Engineer: The target is a helix-turn-helix protein from Eubacteriales: MTFPDRLHHLRTAQKITIPQLSIKVGIHENTLRLYERGKADPRSFILCCLADYFHVTTDYLLGRSDKKC

The starting nanobody is: QVQLQESGGGLVQAGGSLRLSCAASGRTIENYAMGWFRQAPGKEREFVAAIFGTNGYTYDADSVKGRFAISRDNAKNTVYLQMNSLKPEDTAVYYCAASEGVSEPDTPESYSYWGQGTQVTVSS

Predicted structure:
Amino acid sequence: MTFPDRLHHLRTAQKITIPQLSIKVGIHENTLRLYERGKADPRSFILCCLADYFHVTTDYLLGRSDKKC
Amino acid sequence: QVQLQESGGGLVQAGGSLRLSCAASGRTIENYAMGWFRQAPGKEREFVAAIFGTNGYTYDADSVKGRFAISRDNAKNTVYLQMNSLKPEDTAVYYCAASEGVSEPDTPESYSYWGQGTQVTVSS
């Protein structure tokens, strides 16, 4: 499972929409949509911000590990 | 529509400290991405620091990391830049910027609203 799929699954597991996630993390809605579609890659500090928000490791978010913590 | 007004600039000795303020009006900035940028004469505008998200995630430029800290006071609708251990190379006009969300918080084009700037001069 790759970063676009993991981001999508983490967001939908919280039952929140893209606009709601955008408010929480301060990243534009269109950018988050591109991330979930695999059309843009987040820079490292964005990846860390998302990992912190979802309480997961960056390795999990990138698909390098199946361990969330 | 958001209006931004910077204050707190001035002349300070190297090694000194200043705190810049950016007062926002028109809308509450709680959900806005807020950034500080600076521009020295003859140079391009440079990213300094940003604060974004409801939890107030911060990102600092490498050139100021450990010396500057961005913060936000939602009750006062104000963003701050605490500047410590100032160096002559920190001399610039400092600009506050805001956007309802960013693609890249360190990129000026991500921000829709800008203040007029405040001058910071650091003497050796």
């Amino acid at each position: 499972m790759t970063f676009p799929d993991r981001l999508h699954h983490l967001r939908t597991a919280q039952k929140i929409t893209i606009p709601q996630l955008s408010i929480k993390v301060g990243i534009h809605e269109n950018t988050l949509r591109l991330y979930e579609r695999g059309k843009a890659d987040p820079r490292s500090f964005i990846l860390c911000c998302l990992a912190d928000y979802f309480h997961v490791t960056t390795d999990y978010l990138l698909g390098r590990s199946d361990k969330k913590c | 529509q958001v209006q931004l007004q910077e204050s707190g600039g001035g002349l300070v000795q190297a090694g000194g400290s200043l705190r810049l303020s950016c007062a926002a009006s028109g809308r509450t900035i709680e959900n806005y991405a807020m950034g500080w940028f600076r521009q020295a004469p003859g140079k391009e505008r440079e990213f300094v620091a940003a604060i974004f998200g409801t939890n107030g995630y911060t990102y600092d430029a490498d050139s100021v990391k450990g010396r500057f800290a961005i913060s936000r006071d939602n009750a006062k609708n104000t963003v701050y830049l605490q500047m410590n251990s100032l160096k002559p190379e920190d001399t610039a006009v400092y600009y506050c910027a805001a956007s309802e969300g960013v693609s890249e918080p360190d990129t000026p084009e991500s921000y829709s609203y800008w203040g007029q700037g405040t001058q910071v001069t650091v003497s050796s």

Analyst: All structures and binding effects here are computational predictions, with no experimental measurements behind them.

Engineer: Numbering the nanobody sequentially, what does D to Y at position 106, in CDR3, do?

Analyst: The modelled interaction gets much weaker. D106 forms a salt bridge with target R43, and with tyrosine there the nanobody has no reliable predicted placement. Replacing a compact, negative partner for the arginine with a bulky neutral ring is the likely cause.

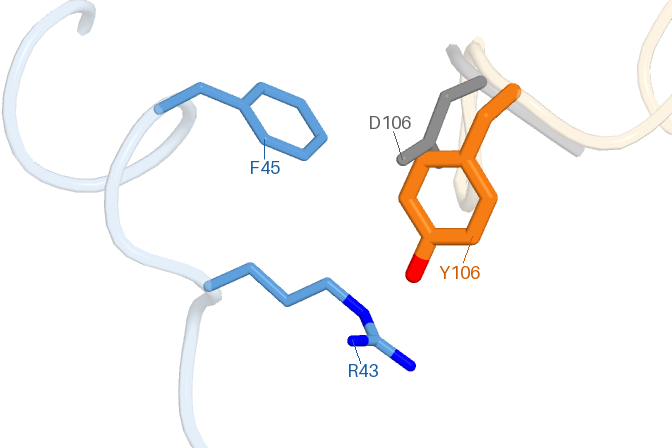
D to Y at position 106 beside target R43 and F45, with the old side chain gray, the new one orange and target residues blue. These views use one predicted model apiece and draw its polar contacts as dashes; a bond that most other predictions lack is treated as absent in the text.

Engineer: What about its neighbor, P to L at position 105?

Analyst: That is predicted to be very harmful. P105 rests against target F45, while the leucine candidate yields no trustworthy arrangement of the complex. Both residues are nonpolar, so proline's compact ring or its restraint on the backbone may be what matters.

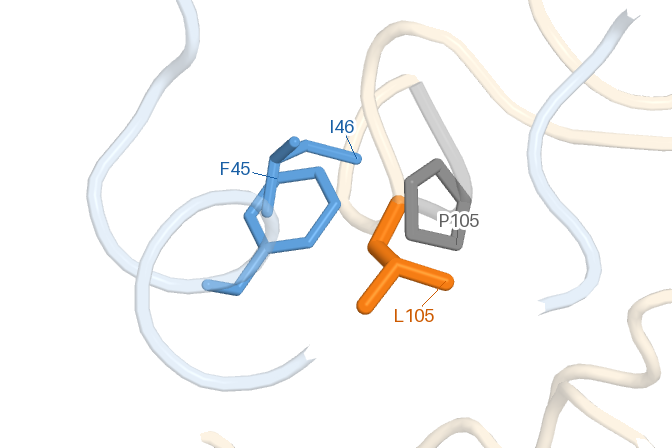
P to L at position 105, with target F45 and I46.

Engineer: And Y to W at position 57, in CDR2?

Analyst: The modelled interface improves, and this becomes the working design. Y57 lies against C49 on a target helix, and the larger tryptophan reaches both C49 and D52, which plausibly explains the gain. Nearby, binder F52 picks up target C49, binder Y59 gains a hydrogen bond to target R43, and binder T54 shifts its packing from target I23 to K24.

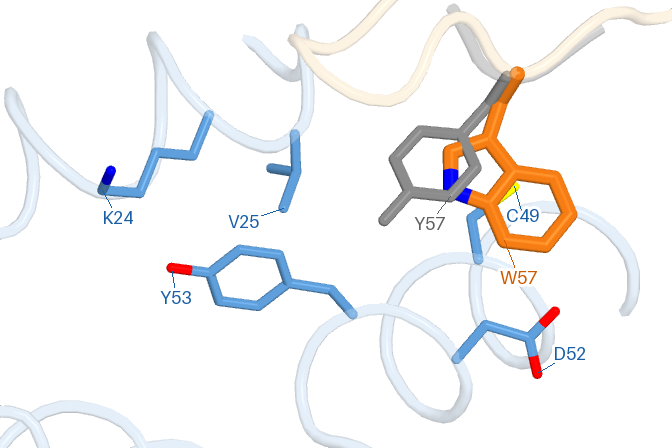
Y to W at position 57, with target K24, V25, C49, D52 and Y53.

Engineer: How does W to F at position 57 compare?

Analyst: The predicted effect is negative, so W57 stays. Phenylalanine keeps target C49 but trades D52 for C48. Since tryptophan also outperforms tyrosine, this helix surface seems to prefer the broad double ring to a single one.

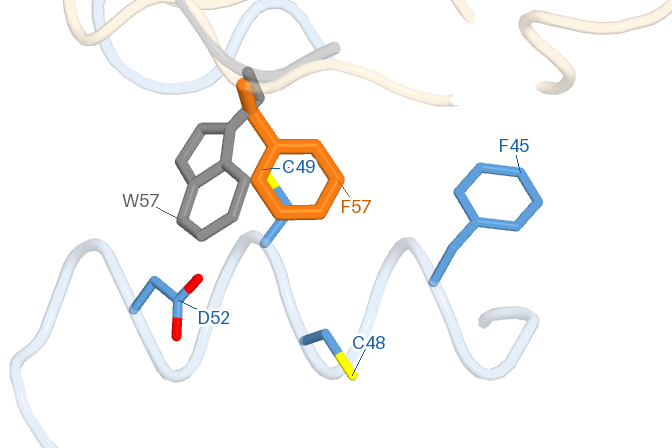
W to F at position 57, with target F45, C48, C49 and D52.

Engineer: What happens with Y to E at position 59, also in CDR2?

Analyst: The modelled interface deteriorates sharply. Y59 touches target F45 and hydrogen-bonds to target R43, whereas the glutamate candidate cannot be placed with confidence. An acid might look attractive near arginine, but its charge is probably a poor match for the nonpolar ring of F45.

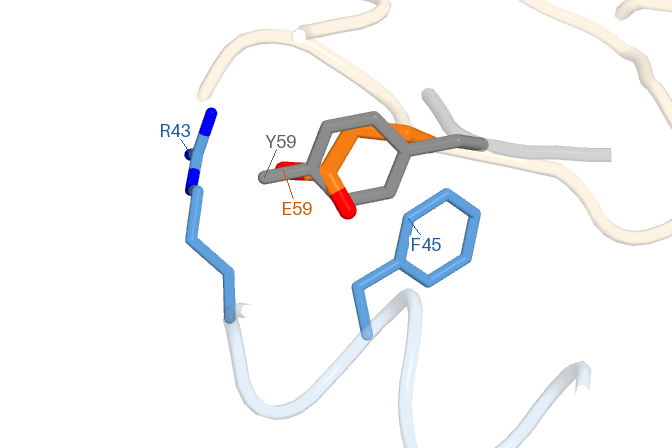
Y to E at position 59, with target R43 and F45.

Engineer: In CDR1, what about A to N at position 33?

Analyst: The modelled interaction gets weaker. A33 only grazes target G26, while asparagine presses against it and hydrogen-bonds to its backbone. However, binder N31 loses its contact with target I23, so fitting the larger residue may disturb the rest of CDR1.

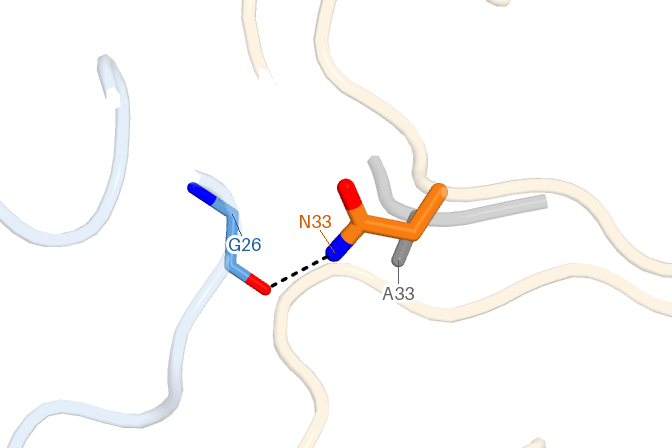
A to N at position 33, with target G26.

Engineer: And Y to L at position 59?

Analyst: This mutation is predicted to be helpful, and it joins W57 in the working design. Leucine keeps the contact with target F45 and gives up the hydrogen bond to R43. Taken with the glutamate result, that suggests position 59 mainly needs to offer a hydrophobic surface.

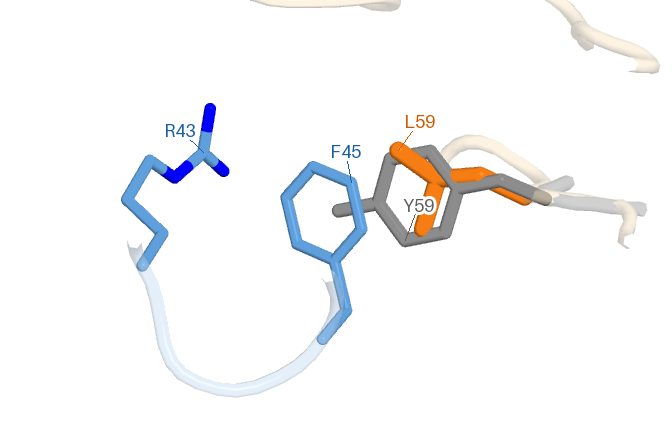
Y to L at position 59, with target R43 and F45.

Engineer: What does G to N at position 53, in CDR2, do?

Analyst: Its predicted effect is strongly negative. G53 skims target K24, V25 and G26, where a helix runs into a loop, and asparagine leaves no dependable model of the complex. There may be no room for a side chain, or CDR2 may need a backbone shape that favors glycine.

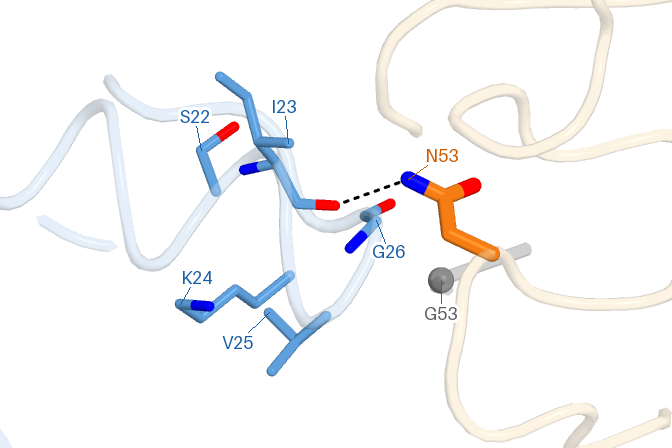
G to N at position 53, with target S22, I23, K24, V25 and G26.

Engineer: How about P to W at position 105?

Analyst: The modelled interaction becomes far weaker. Tryptophan meets target R43 and I46 in place of proline's contact with F45, and binder W57 loses touch with target Y53. The large ring apparently cannot take proline's seat, and the disturbance seems to reach CDR2.

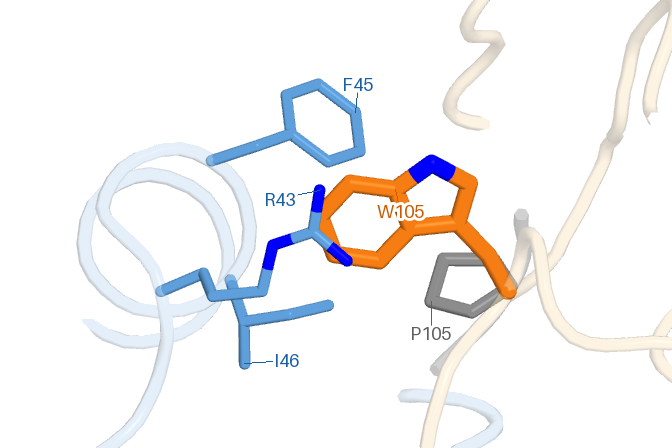
P to W at position 105, with target R43, F45 and I46.

Engineer: Staying in CDR3, what about S to L at position 103?

Analyst: It is predicted to be very harmful. Serine sits against target T31, but leucine lies against target H28 instead, and an added contact between binder W57 and target D52 does not compensate. The spot beside T31 probably suits something smaller and more polar.

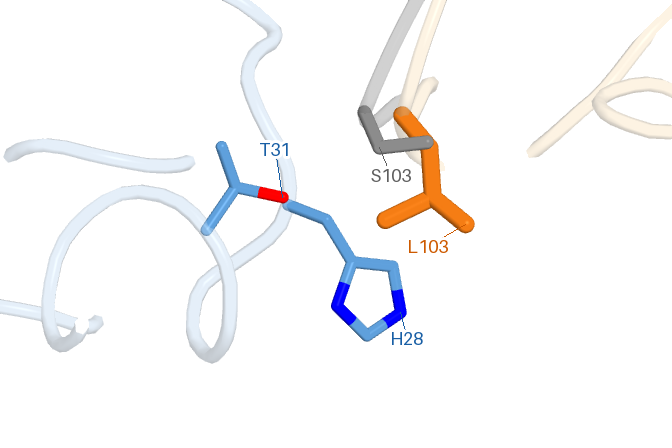
S to L at position 103, with target H28 and T31.

Engineer: And G to S at position 101, in the same loop?

Analyst: The modelled interface deteriorates. Glycine lightly brushes target G26, I27 and H28. Serine packs against them and hydrogen-bonds to H28, while binder S103 gains a hydrogen bond to target T31. These added contacts do not explain the decline.

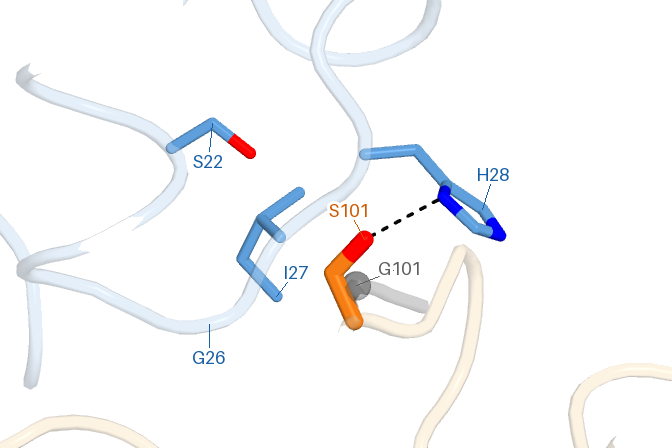
G to S at position 101, with target S22, G26, I27 and H28.

Engineer: What comes of P to I at position 105?

Analyst: The predicted effect is strongly negative. Isoleucine contacts target F45 as proline does, so the contacts alone give no reason. With leucine and tryptophan also faring badly, the likeliest reading is that proline holds CDR3 in a shape that fits the target.

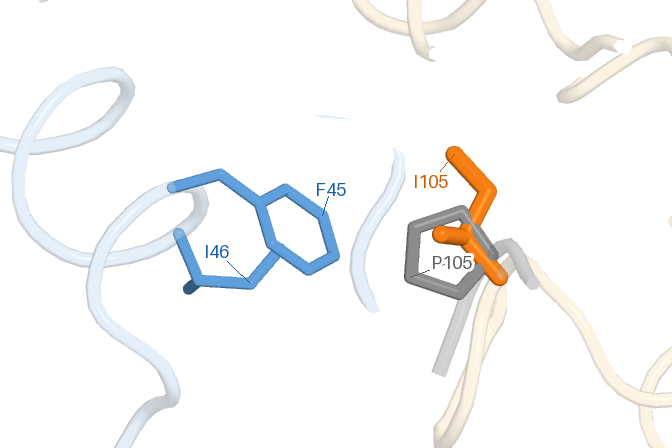
P to I at position 105, with target F45 and I46.

Engineer: How does S to T at position 103 fare?

Analyst: It is predicted to be harmless, with no clear gain, so the working design keeps serine. Where serine rests against target T31, threonine hydrogen-bonds to it. Keeping a small side chain with a hydroxyl may be why the exchange is tolerated.

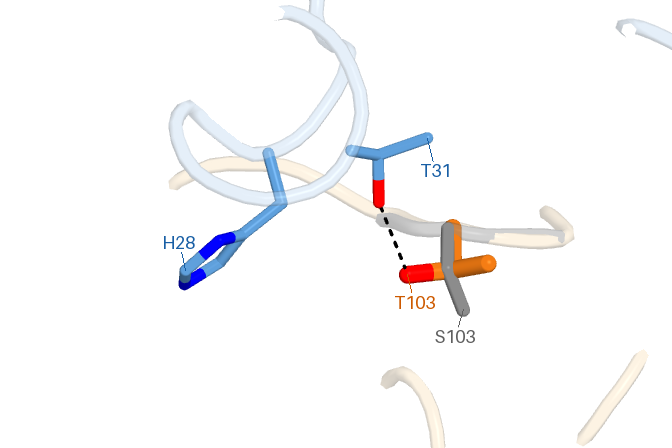
S to T at position 103, with target H28 and T31.

Engineer: And E to Q at position 104, next along CDR3?

Analyst: The modelled interaction is about as strong as before, and E104 stays. Its salt bridge with target R43 becomes a hydrogen bond from glutamine. A polar partner of this length seems sufficient here, even without the charge.

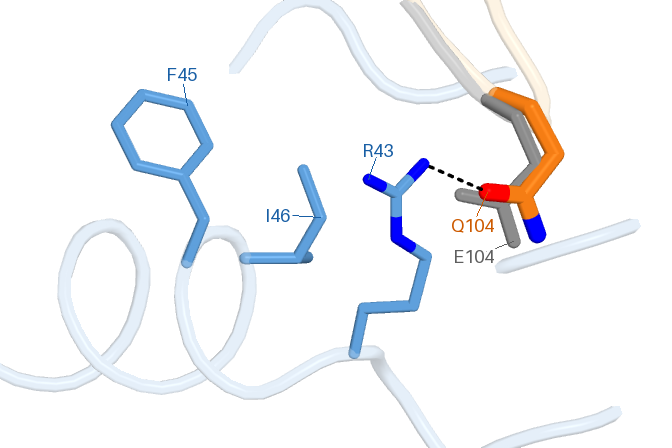
E to Q at position 104, with target R43, F45 and I46.

Engineer: What about D to E at position 106?

Analyst: The modelled interface deteriorates greatly. Both acids form a salt bridge with target R43, so that contact does not account for the difference. Glutamate's extra methylene may strain the local geometry. Together with the tyrosine result, this suggests that aspartate's short reach matters.

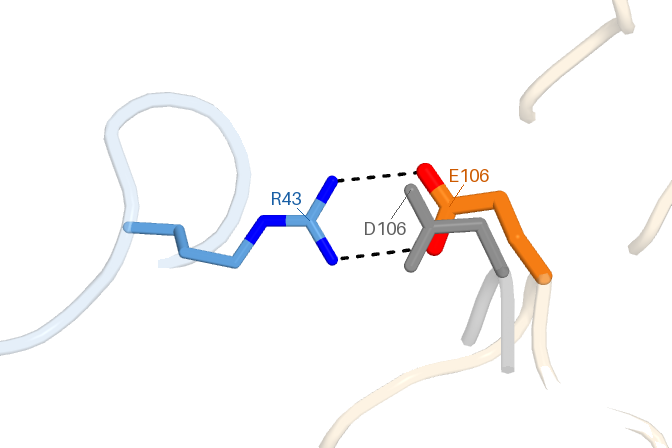
D to E at position 106, with target R43.

Engineer: Back in CDR2, what does F to I at position 52 do?

Analyst: The modelled interaction gets stronger, and I52 enters the working design alongside W57 and L59. Phenylalanine touches target F45 and C49, while isoleucine keeps only F45. Meanwhile, binder W57 gains packing against target F45 and D52, plus a hydrogen bond to D52. The smaller hydrophobic neighbor may let the tryptophan settle more closely onto the helix.

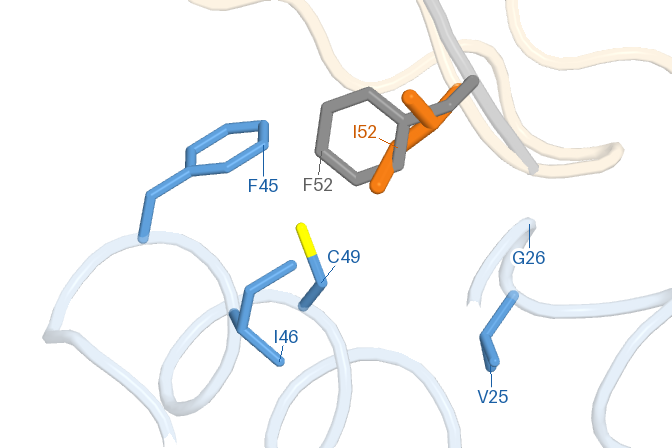
F to I at position 52, with target V25, G26, F45, I46 and C49.

Engineer: And E to R at position 100, in CDR3?

Analyst: The predicted effect is roughly neutral, so E100 remains. Glutamate only just reaches target S22, and arginine makes no lasting contact with the target. The position probably lies too far toward the edge for a charge reversal to matter.

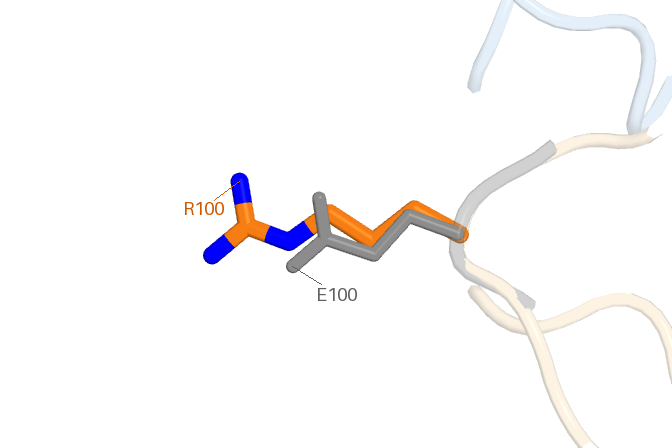
E to R at position 100, with no target residue close enough to be drawn.

Engineer: What happens with G to A at position 53?

Analyst: This mutation is predicted to be very harmful. Glycine lightly touches the target from I23 through G26, and the alanine candidate has no convincing placement. Even a methyl group appears to be too much, which fits the tight space or special backbone shape suggested by asparagine.

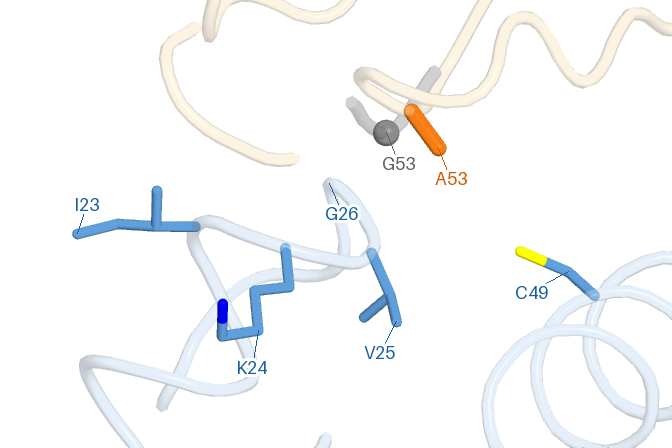
G to A at position 53, with target I23, K24, V25, G26 and C49.

Engineer: How about S to P at position 103?

Analyst: The modelled interaction weakens. Serine's packing against target T31 gives way to glancing contacts with H28, T31 and Y35. Proline, like leucine, lacks the hydroxyl that serine and threonine share, and it may also bend the loop unfavorably.

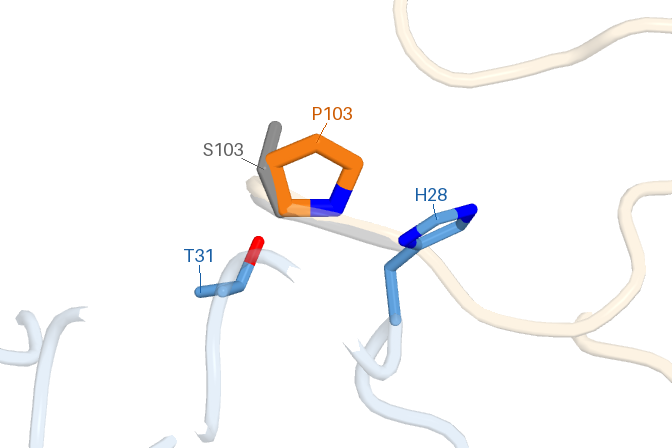
S to P at position 103, with target H28 and T31.

Engineer: Which design comes out best overall?

Analyst: The one combining F to I at position 52, Y to W at position 57 and Y to L at position 59, all in CDR2. Its modelled interface is greatly improved over the start and is predicted with confidence.

Its sequence is: QVQLQESGGGLVQAGGSLRLSCAASGRTIENYAMGWFRQAPGKEREFVAAIIGTNGWTLDADSVKGRFAISRDNAKNTVYLQMNSLKPEDTAVYYCAASEGVSEPDTPESYSYWGQGTQVTVSS

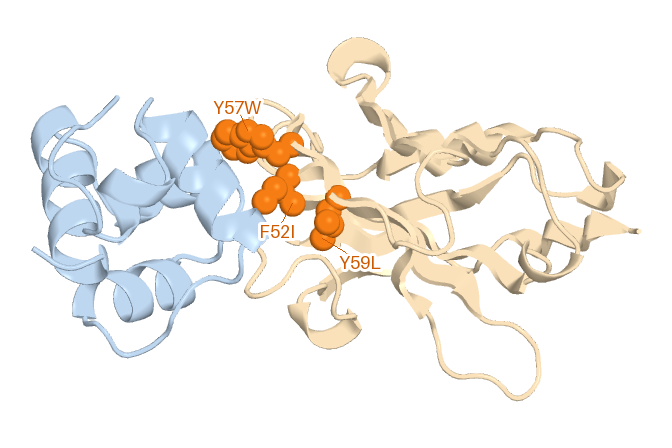
The whole final complex, with the target pale blue, the binder pale orange and the changed side chains I52, W57 and L59 as orange spheres.

Engineer: So what does this target want from a binder?

Analyst: The predictions favor hydrophobic cover for target F45, supplied by binder I52, W57, L59 and P105. Aliphatic side chains do better than the original aromatics at 52 and 59. Position 57 prefers tryptophan, which also spans target V25, C49, D52 and Y53 and hydrogen-bonds to D52.

Target R43 is best met by aspartate at binder position 106, with glutamate or glutamine at 104, and target T31 by serine or threonine at 103. Backbone hydrogen bonds join binder T54 to target K24 and binder V102 to target G26 and H28, while binder N31 rests on target I23.

In the binder, the predictions argue against enlarging A33, G53 or G101, replacing P105 or D106, putting an acid at 59, or using leucine or proline at 103. Where the nanobody runs close to the target loop around G26, they favor keeping these small residues, even when a larger one adds a hydrogen bond.